Engineer: At the centre of this site is a target phenylalanine, surrounded by hydrophobic side chains from a 94-residue minibinder. The target is the organic hydroperoxide resistance transcriptional regulator from Bacteroidota.

The target sequence is: MKAEKILTEQDRYNLLTGNVPLLFNRFLVQQFKLNNINLTREQWSVLVPLWKQQGCSQQAIVDFTHRDKPSITRLIDQLEKEGYVERRSHPTDRRQNLIYLTNKGKEIEEKVMYIVNNVTERATRGLSENQIMEIKNFFQHIQNNIQNEMV

The starting binder is: GAAELSSRLADLTAELALSPDFQRAAAAGTEEGRRRQEELQAELLDRVEERAREERGENPEEIESSFLATLLAISLFLHFYANGDPMFDYMINN

A model of the two together, with the target as the first chain:
Amino acid sequence: MKAEKILTEQDRYNLLTGNVPLLFNRFLVQQFKLNNINLTREQWSVLVPLWKQQGCSQQAIVDFTHRDKPSITRLIDQLEKEGYVERRSHPTDRRQNLIYLTNKGKEIEEKVMYIVNNVTERATRGLSENQIMEIKNFFQHIQNNIQNEMV
Amino acid sequence: GAAELSSRLADLTAELALSPDFQRAAAAGTEEGRRRQEELQAELLDRVEERAREERGENPEEIESSFLATLLAISLFLHFYANGDPMFDYMINN
């Protein structure tokens, strides 16, 4: 009978340090640079909710990204300076602004997703379709659990 | 079996992700927050290993072969979730 230990020391190290996702992120950043995309991961995270729905409040972006409000304010300022987003007055509360994509902000979505798909395909080379599906199902299971708790 | 184990490990991972301690540690952006996050993840790994050991007695070979994909998924999920990483949305929708 095998020993009761199932996780190898390397498996535990990789899980605790997040080594695999960190290497993936480094690879992705390099591909952005090669394709002349100057978005940081943080800036990209702010654009994601905007690509799904125009006219987001800053608080909605905070809630979606799970980032602190000062960081989101700084990232929106950077994206506005670079021409990806603009602030417009809230139609019913003039003290509030909504964040909208510019044409540049709308157009970069396709470029980003093309690179992400390519990087993901290259990083998962050698995994079976069943292995990839297991990872996706795991994510969906956890997302469902989290959503049920937030009702 | 292996499917039941995967489901239970997903439940454990979600429990950690929703916990106030993990969310505070992940949002802090400090070295202390990172250390706390690692402590909580180590506790999760202990529970994950214990659960896998309990299930192993029924289908040890099936449990071991499925377990590695689940470990990768846990690592990817916690990292992307904790950092508000846009890859989280990508993984769910693609």

Analyst: That residue is Phe139, and binder helices 4 and 5 gather around it. Binder helix 1 follows the same target helix, while helix 3 meets the target's N-terminal region. All structures and binding outcomes here are predictions from a modelled interface, not measurements.

Engineer: Each design is compared with the baseline, the best so far. What does N83T do in helix 4?

Analyst: It is predicted to be harmless, with no real gain, so the baseline stays. Asparagine and threonine both only graze target Arg67.

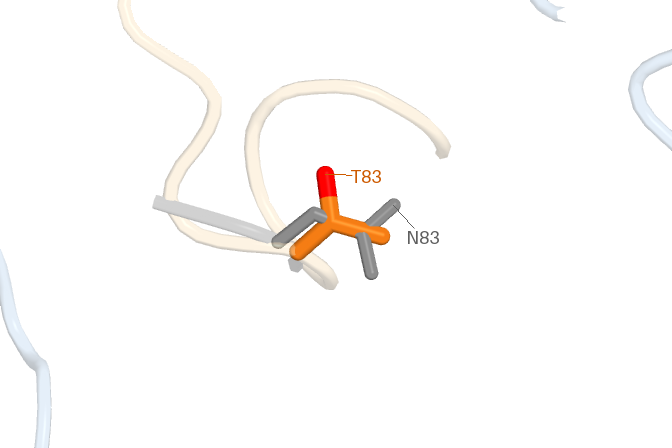
N83T, with the old side chain gray and the new one orange; target residues, blue in close-ups, are too distant to appear here. The close-ups each come from a single predicted structure, whose polar contacts are dashed; only those that persist from model to model count as bonds in the text.

Engineer: And A69L, in the same helix?

Analyst: Predicted affinity is higher, and this design becomes the baseline. Alanine scarcely reaches target Glu134 and Ile135, whereas leucine rests against both and against Gln131. The longer side chain probably covers surface that alanine leaves open. Elsewhere, binder Ile92 gains a backbone hydrogen bond to target Gln140, and binder Leu72 loses target Ile135.

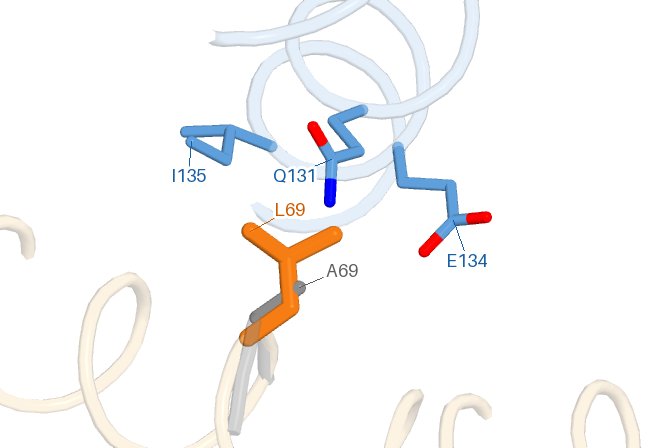
A69L beside target Gln131, Glu134 and Ile135.

Engineer: What about L71K, two positions along?

Analyst: That design is expected to be a much weaker binder. Leucine lies against target Leu7 and Leu15, but lysine keeps only Leu7. Other contacts go too, including the salt bridge from binder Arg56 to target Glu4. A charged group probably suits this oily patch poorly.

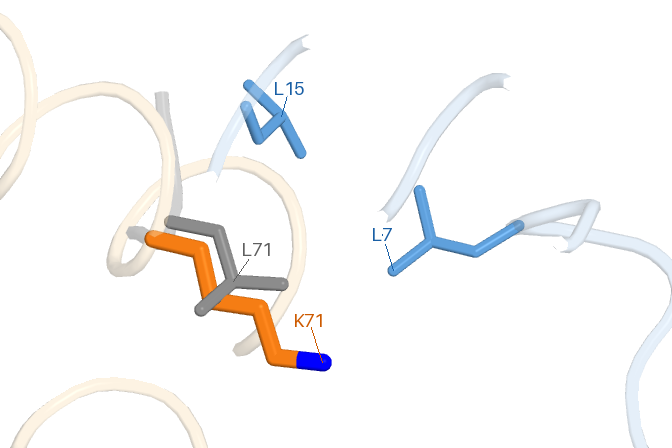
L71K with target Leu7 and Leu15.

Engineer: How does A14K fare in helix 1?

Analyst: It is expected to reduce affinity. Alanine sits against target Ile142 and Asn145. Lysine keeps Asn145 and forms a salt bridge with target Glu149, but loses Ile142, which binder Ala10 picks up. The charge pair apparently does not make up for the close fit of a small residue.

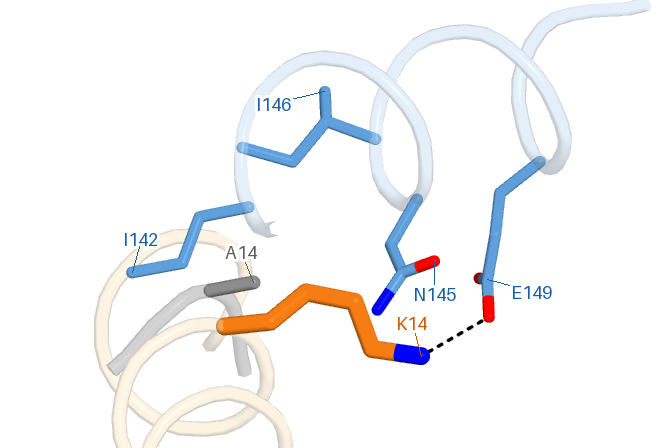
A14K near target Ile142, Asn145, Ile146 and Glu149.

Engineer: Back in helix 4, what happens with F80S?

Analyst: Predicted affinity is far lower. The phenylalanine spans target Pro21 and Phe139, a hydrophobic surface that a small polar serine is unlikely to cover. The variant cannot be placed reliably on the target, so its contacts are unknown.

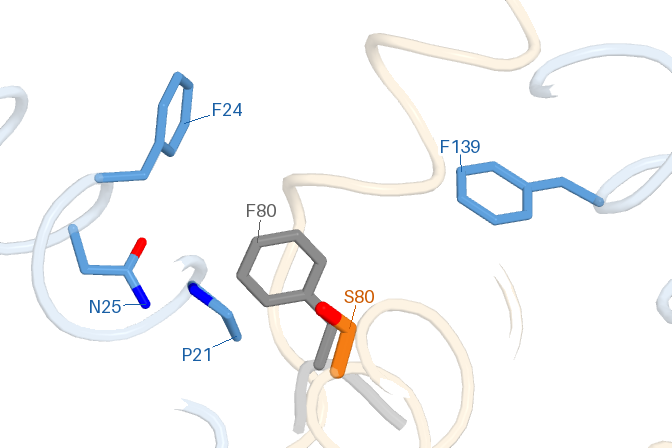
F80S with target Pro21, Phe24, Asn25 and Phe139.

Engineer: And F77L, a turn earlier?

Analyst: It gives a poorer predicted binder. Leucine still meets target Phe139 and Ile142, but the surrounding contacts shift: binder Ala14 loses target Ile142, binder Ala73 trades target Ile135 for Phe139, and binder Leu76 trades Phe139 for target Val20. The ring's shape may help seat its neighbours.

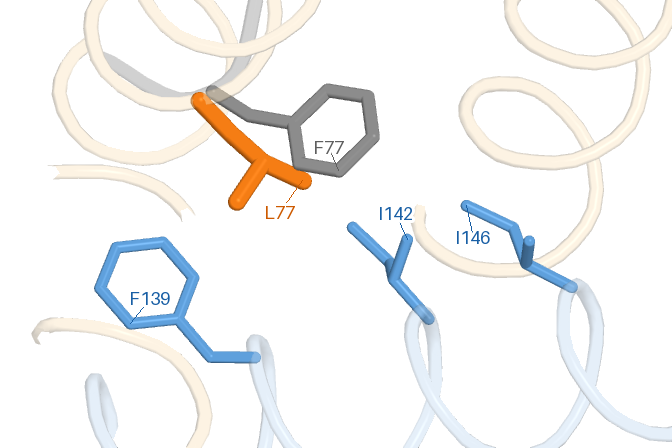
F77L beside target Phe139, Ile142 and Ile146.

Engineer: What does G84Y do in the loop between helices 4 and 5?

Analyst: It is predicted to be very harmful. Tyrosine keeps the backbone hydrogen bond to target Arg67 and adds contact with target His66. However, binder Phe80 loses target Phe139, and binder Asn83 loses its backbone bond to Arg67. Glycine may permit a turn that tyrosine strains.

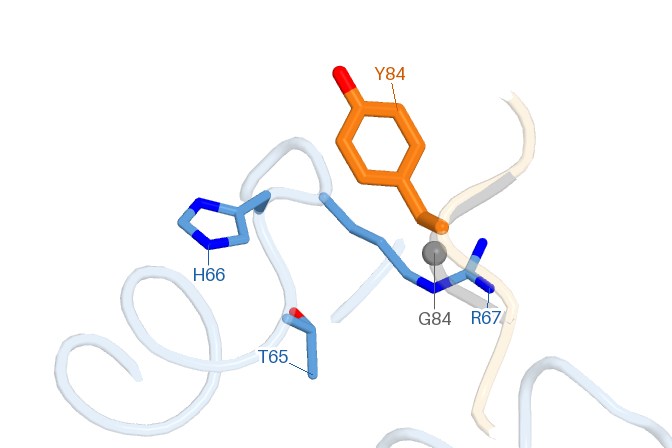
G84Y near target Thr65, His66 and Arg67.

Engineer: How about A14Y/A42Y/M91L, across helices 1, 3 and 5?

Analyst: This is a far poorer predicted binder, with no trustworthy model of the complex. In the baseline, binder Ala14 fits against target Ile142 and Asn145, binder Ala42 skims target Arg12 and Leu16, and binder Met91 meets target Phe139. The tyrosines may crowd the interface, but no single replacement can be blamed.

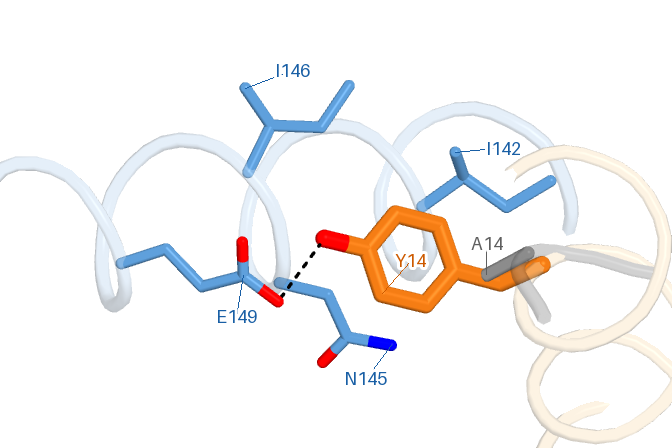
A14Y with target Ile142, Asn145, Ile146 and Glu149.

Engineer: And R53Q/L72F/H79R, in helices 3 and 4?

Analyst: Together they are expected to reduce affinity greatly. Binder His79 touches target Pro21 and Leu22 and hydrogen-bonds to Asn25. Arginine keeps only Pro21 and bonds to the backbone of target Thr17 instead. Binder Gln53 keeps target Ile6 and swaps Ala3 contact for a bond to the Glu4 backbone, while binder Phe72 adds target Ile135 to Val20. Losing the histidine's fit is a plausible cause, though it is not isolated.

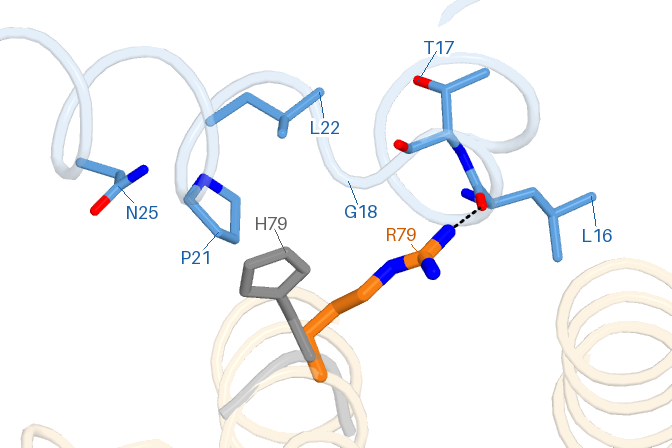
H79R among target Leu16, Thr17, Gly18, Pro21, Leu22 and Asn25.

Engineer: What comes of I74F in helix 4?

Analyst: Predicted affinity is much lower. Both side chains lie against target Phe138, and binder Leu9 even gains contact with that ring. The contacts do not explain the drop.

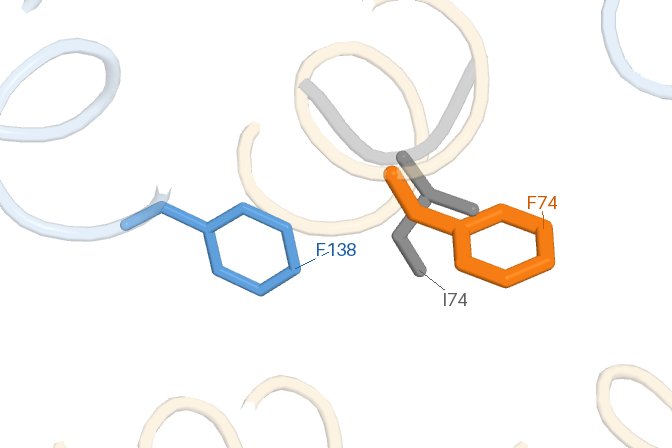
I74F beside target Phe138.

Engineer: And N93Q, at the end of helix 5?

Analyst: The design is expected to be a weaker binder. Asparagine only brushes target Lys52, and glutamine brushes Lys52 and Lys136. Binder Tyr90 loses target Met113, but the link to this replacement is unclear.

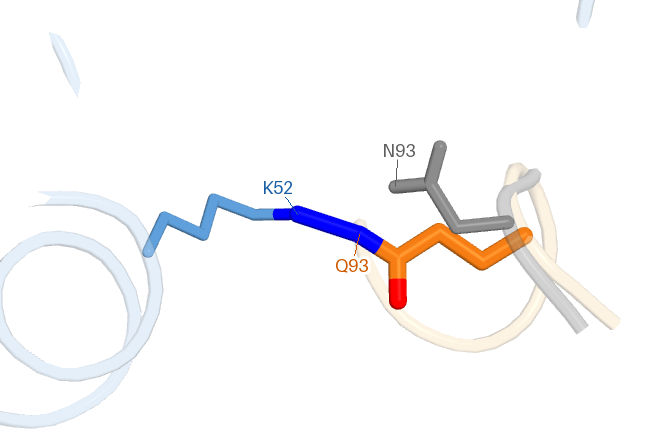
N93Q near target Lys52.

Engineer: What about Y90V in that helix?

Analyst: It is predicted to be harmful. Tyrosine covers target Met113, Val116, Asn117 and Thr120 and hydrogen-bonds to Asn117, while valine reaches only Val116. Backbone bonds to target Arg67 and Gln140 also disappear. Valine presumably lacks the reach and the polar tip that this surface rewards.

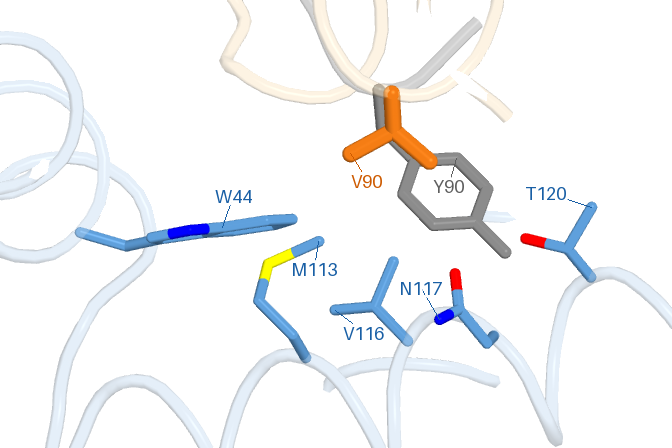
Y90V with target Trp44, Met113, Val116, Asn117 and Thr120.

Engineer: How does F77V/H79W/M87I do, in helices 4 and 5?

Analyst: It is expected to be a far weaker binder, and its placement is too uncertain to describe. Besides binder Phe77 and His79, it replaces Met87, which nestles against target Phe24, Trp44 and Val116. Branched isoleucine may fit there less well than flexible methionine, but the effects cannot be separated.

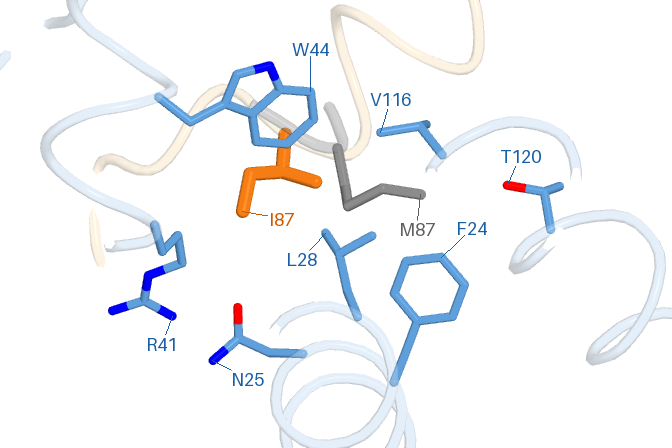
M87I among target Phe24, Asn25, Leu28, Arg41, Trp44, Val116 and Thr120.

Engineer: And F77Y alone?

Analyst: That is expected to reduce affinity sharply. Tyrosine keeps target Phe139 and Ile142 and adds Ile146, while binder Ile92 loses its backbone bond to target Gln140. Burying a hydroxyl among hydrophobic residues may be costly. Taken with the leucine result, this suggests a preference for a plain aromatic ring.

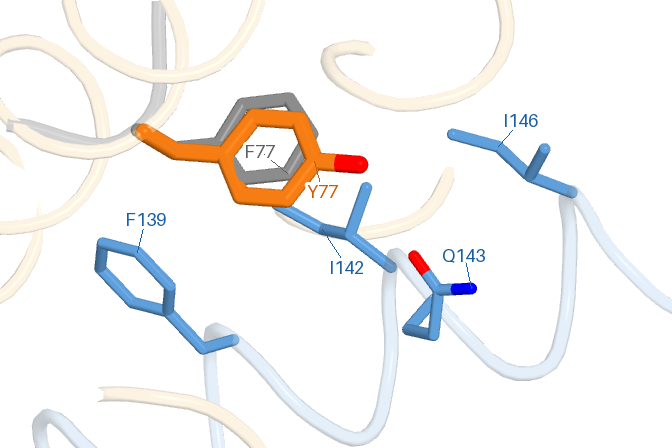
F77Y beside target Phe139, Ile142, Gln143 and Ile146.

Engineer: What does L9A do in helix 1?

Analyst: It is predicted to be helpful, and it joins A69L in the baseline. Either side chain makes only marginal contact with target Phe138 in this comparison, and binder Arg56 loses its salt bridge to target Glu4. Nothing in those contacts accounts for the gain.

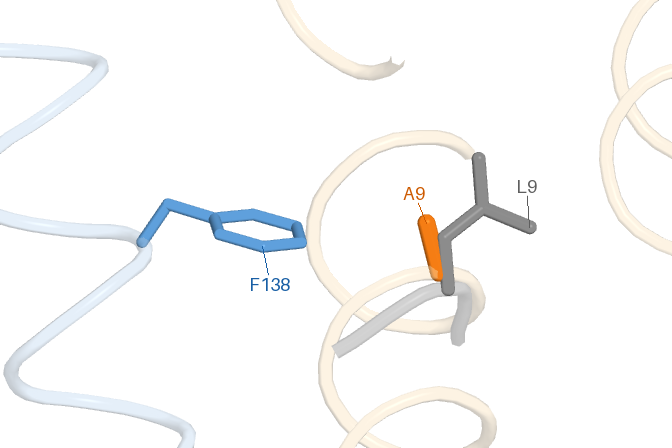
L9A near target Phe138.

Engineer: How about R53L/L68R/F88L, across helices 3, 4 and 5?

Analyst: The set is expected to enhance affinity, and all three replacements are carried forward. Binder Leu53 rests on target Glu4 and Ile6, where arginine hardly reaches Ile6. Binder Arg68 trades leucine's contact with target Leu7 for a salt bridge to target Asp11 and a hydrogen bond to the Ile6 backbone. Binder Leu88 keeps target Phe139, and binder Phe77 gains target Ile146. A closer grip on the target's N-terminal region may be responsible, but the credit belongs to the group.

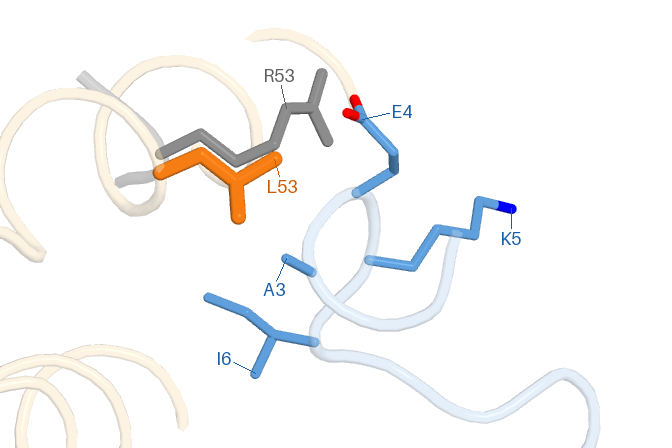
R53L with target Ala3, Glu4, Lys5 and Ile6.

Engineer: And P86D, at the start of helix 5?

Analyst: It makes a much poorer predicted binder. Proline lies against target Trp44 and Ser45, whereas aspartate hydrogen-bonds to Ser45 but leaves Trp44. Binder Asn83 and Gly84 lose their backbone bonds to target Arg67, and binder Phe80 loses target Phe139. Proline probably both covers the tryptophan and steadies the adjoining loop.

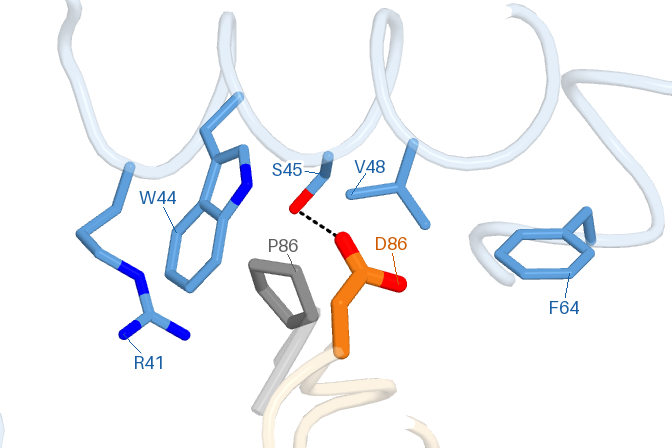
P86D among target Arg41, Trp44, Ser45, Val48 and Phe64.

Engineer: What happens with L76M in helix 4?

Analyst: Predicted affinity is about the same, so the baseline keeps leucine. Methionine retains target Phe139 but loses Pro21, and backbone bonds to target Arg12 and Arg67 drop out elsewhere. A similarly sized hydrophobic residue seems to be tolerated.

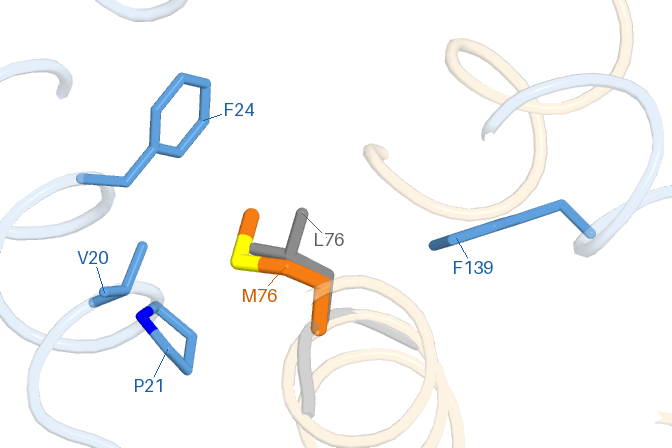
L76M with target Val20, Pro21, Phe24 and Phe139.

Engineer: Which design is best overall?

Analyst: The one carrying L9A/R53L/L68R/A69L/F88L, which is expected to be a much stronger binder than the start and has a confidently modelled interface.

Its sequence is: GAAELSSRAADLTAELALSPDFQRAAAAGTEEGRRRQEELQAELLDRVEERALEERGENPEEIESSFRLTLLAISLFLHFYANGDPMLDYMINN

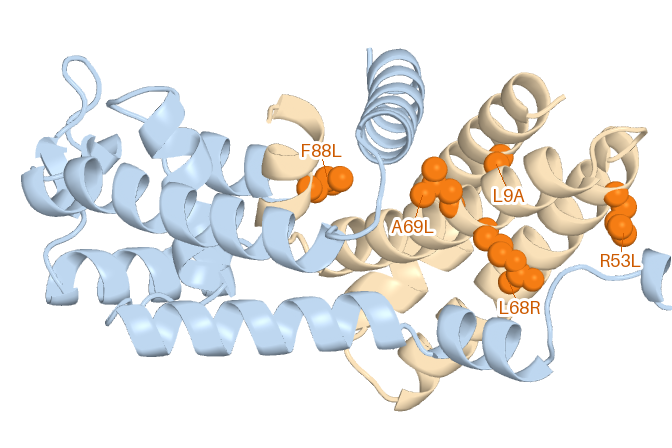
The whole final complex, with the target pale blue, the binder pale orange and side chains that differ from the start as orange spheres.

Engineer: So what does this target want from a binder?

Analyst: The predictions favor a closely fitted hydrophobic core around target Phe138, Phe139 and Ile142. On the binder, that means phenylalanine at 77 and 80, isoleucine at 74, leucine or methionine at 76, and small alanines at 9 and 14. Around the core, they favor binder Leu69 against target Ile135, binder Leu71 against target Leu7 and Leu15, and binder Tyr90 reaching target Asn117, with Gly84 and Pro86 at the binder's turn into helix 5. Binder Leu53, Arg68 and Leu88 are supported only as a set, and the case for keeping His79 and Met87 also rests on combined replacements.

The predictions argue against lysine at binder positions 14 and 71, aspartate at 86, a polar group at 77 or 80, an aromatic ring at 74 or 84, and a smaller side chain at 77 or 90. A new hydrogen bond or salt bridge is not enough to raise predicted affinity when it disturbs the fit around that core.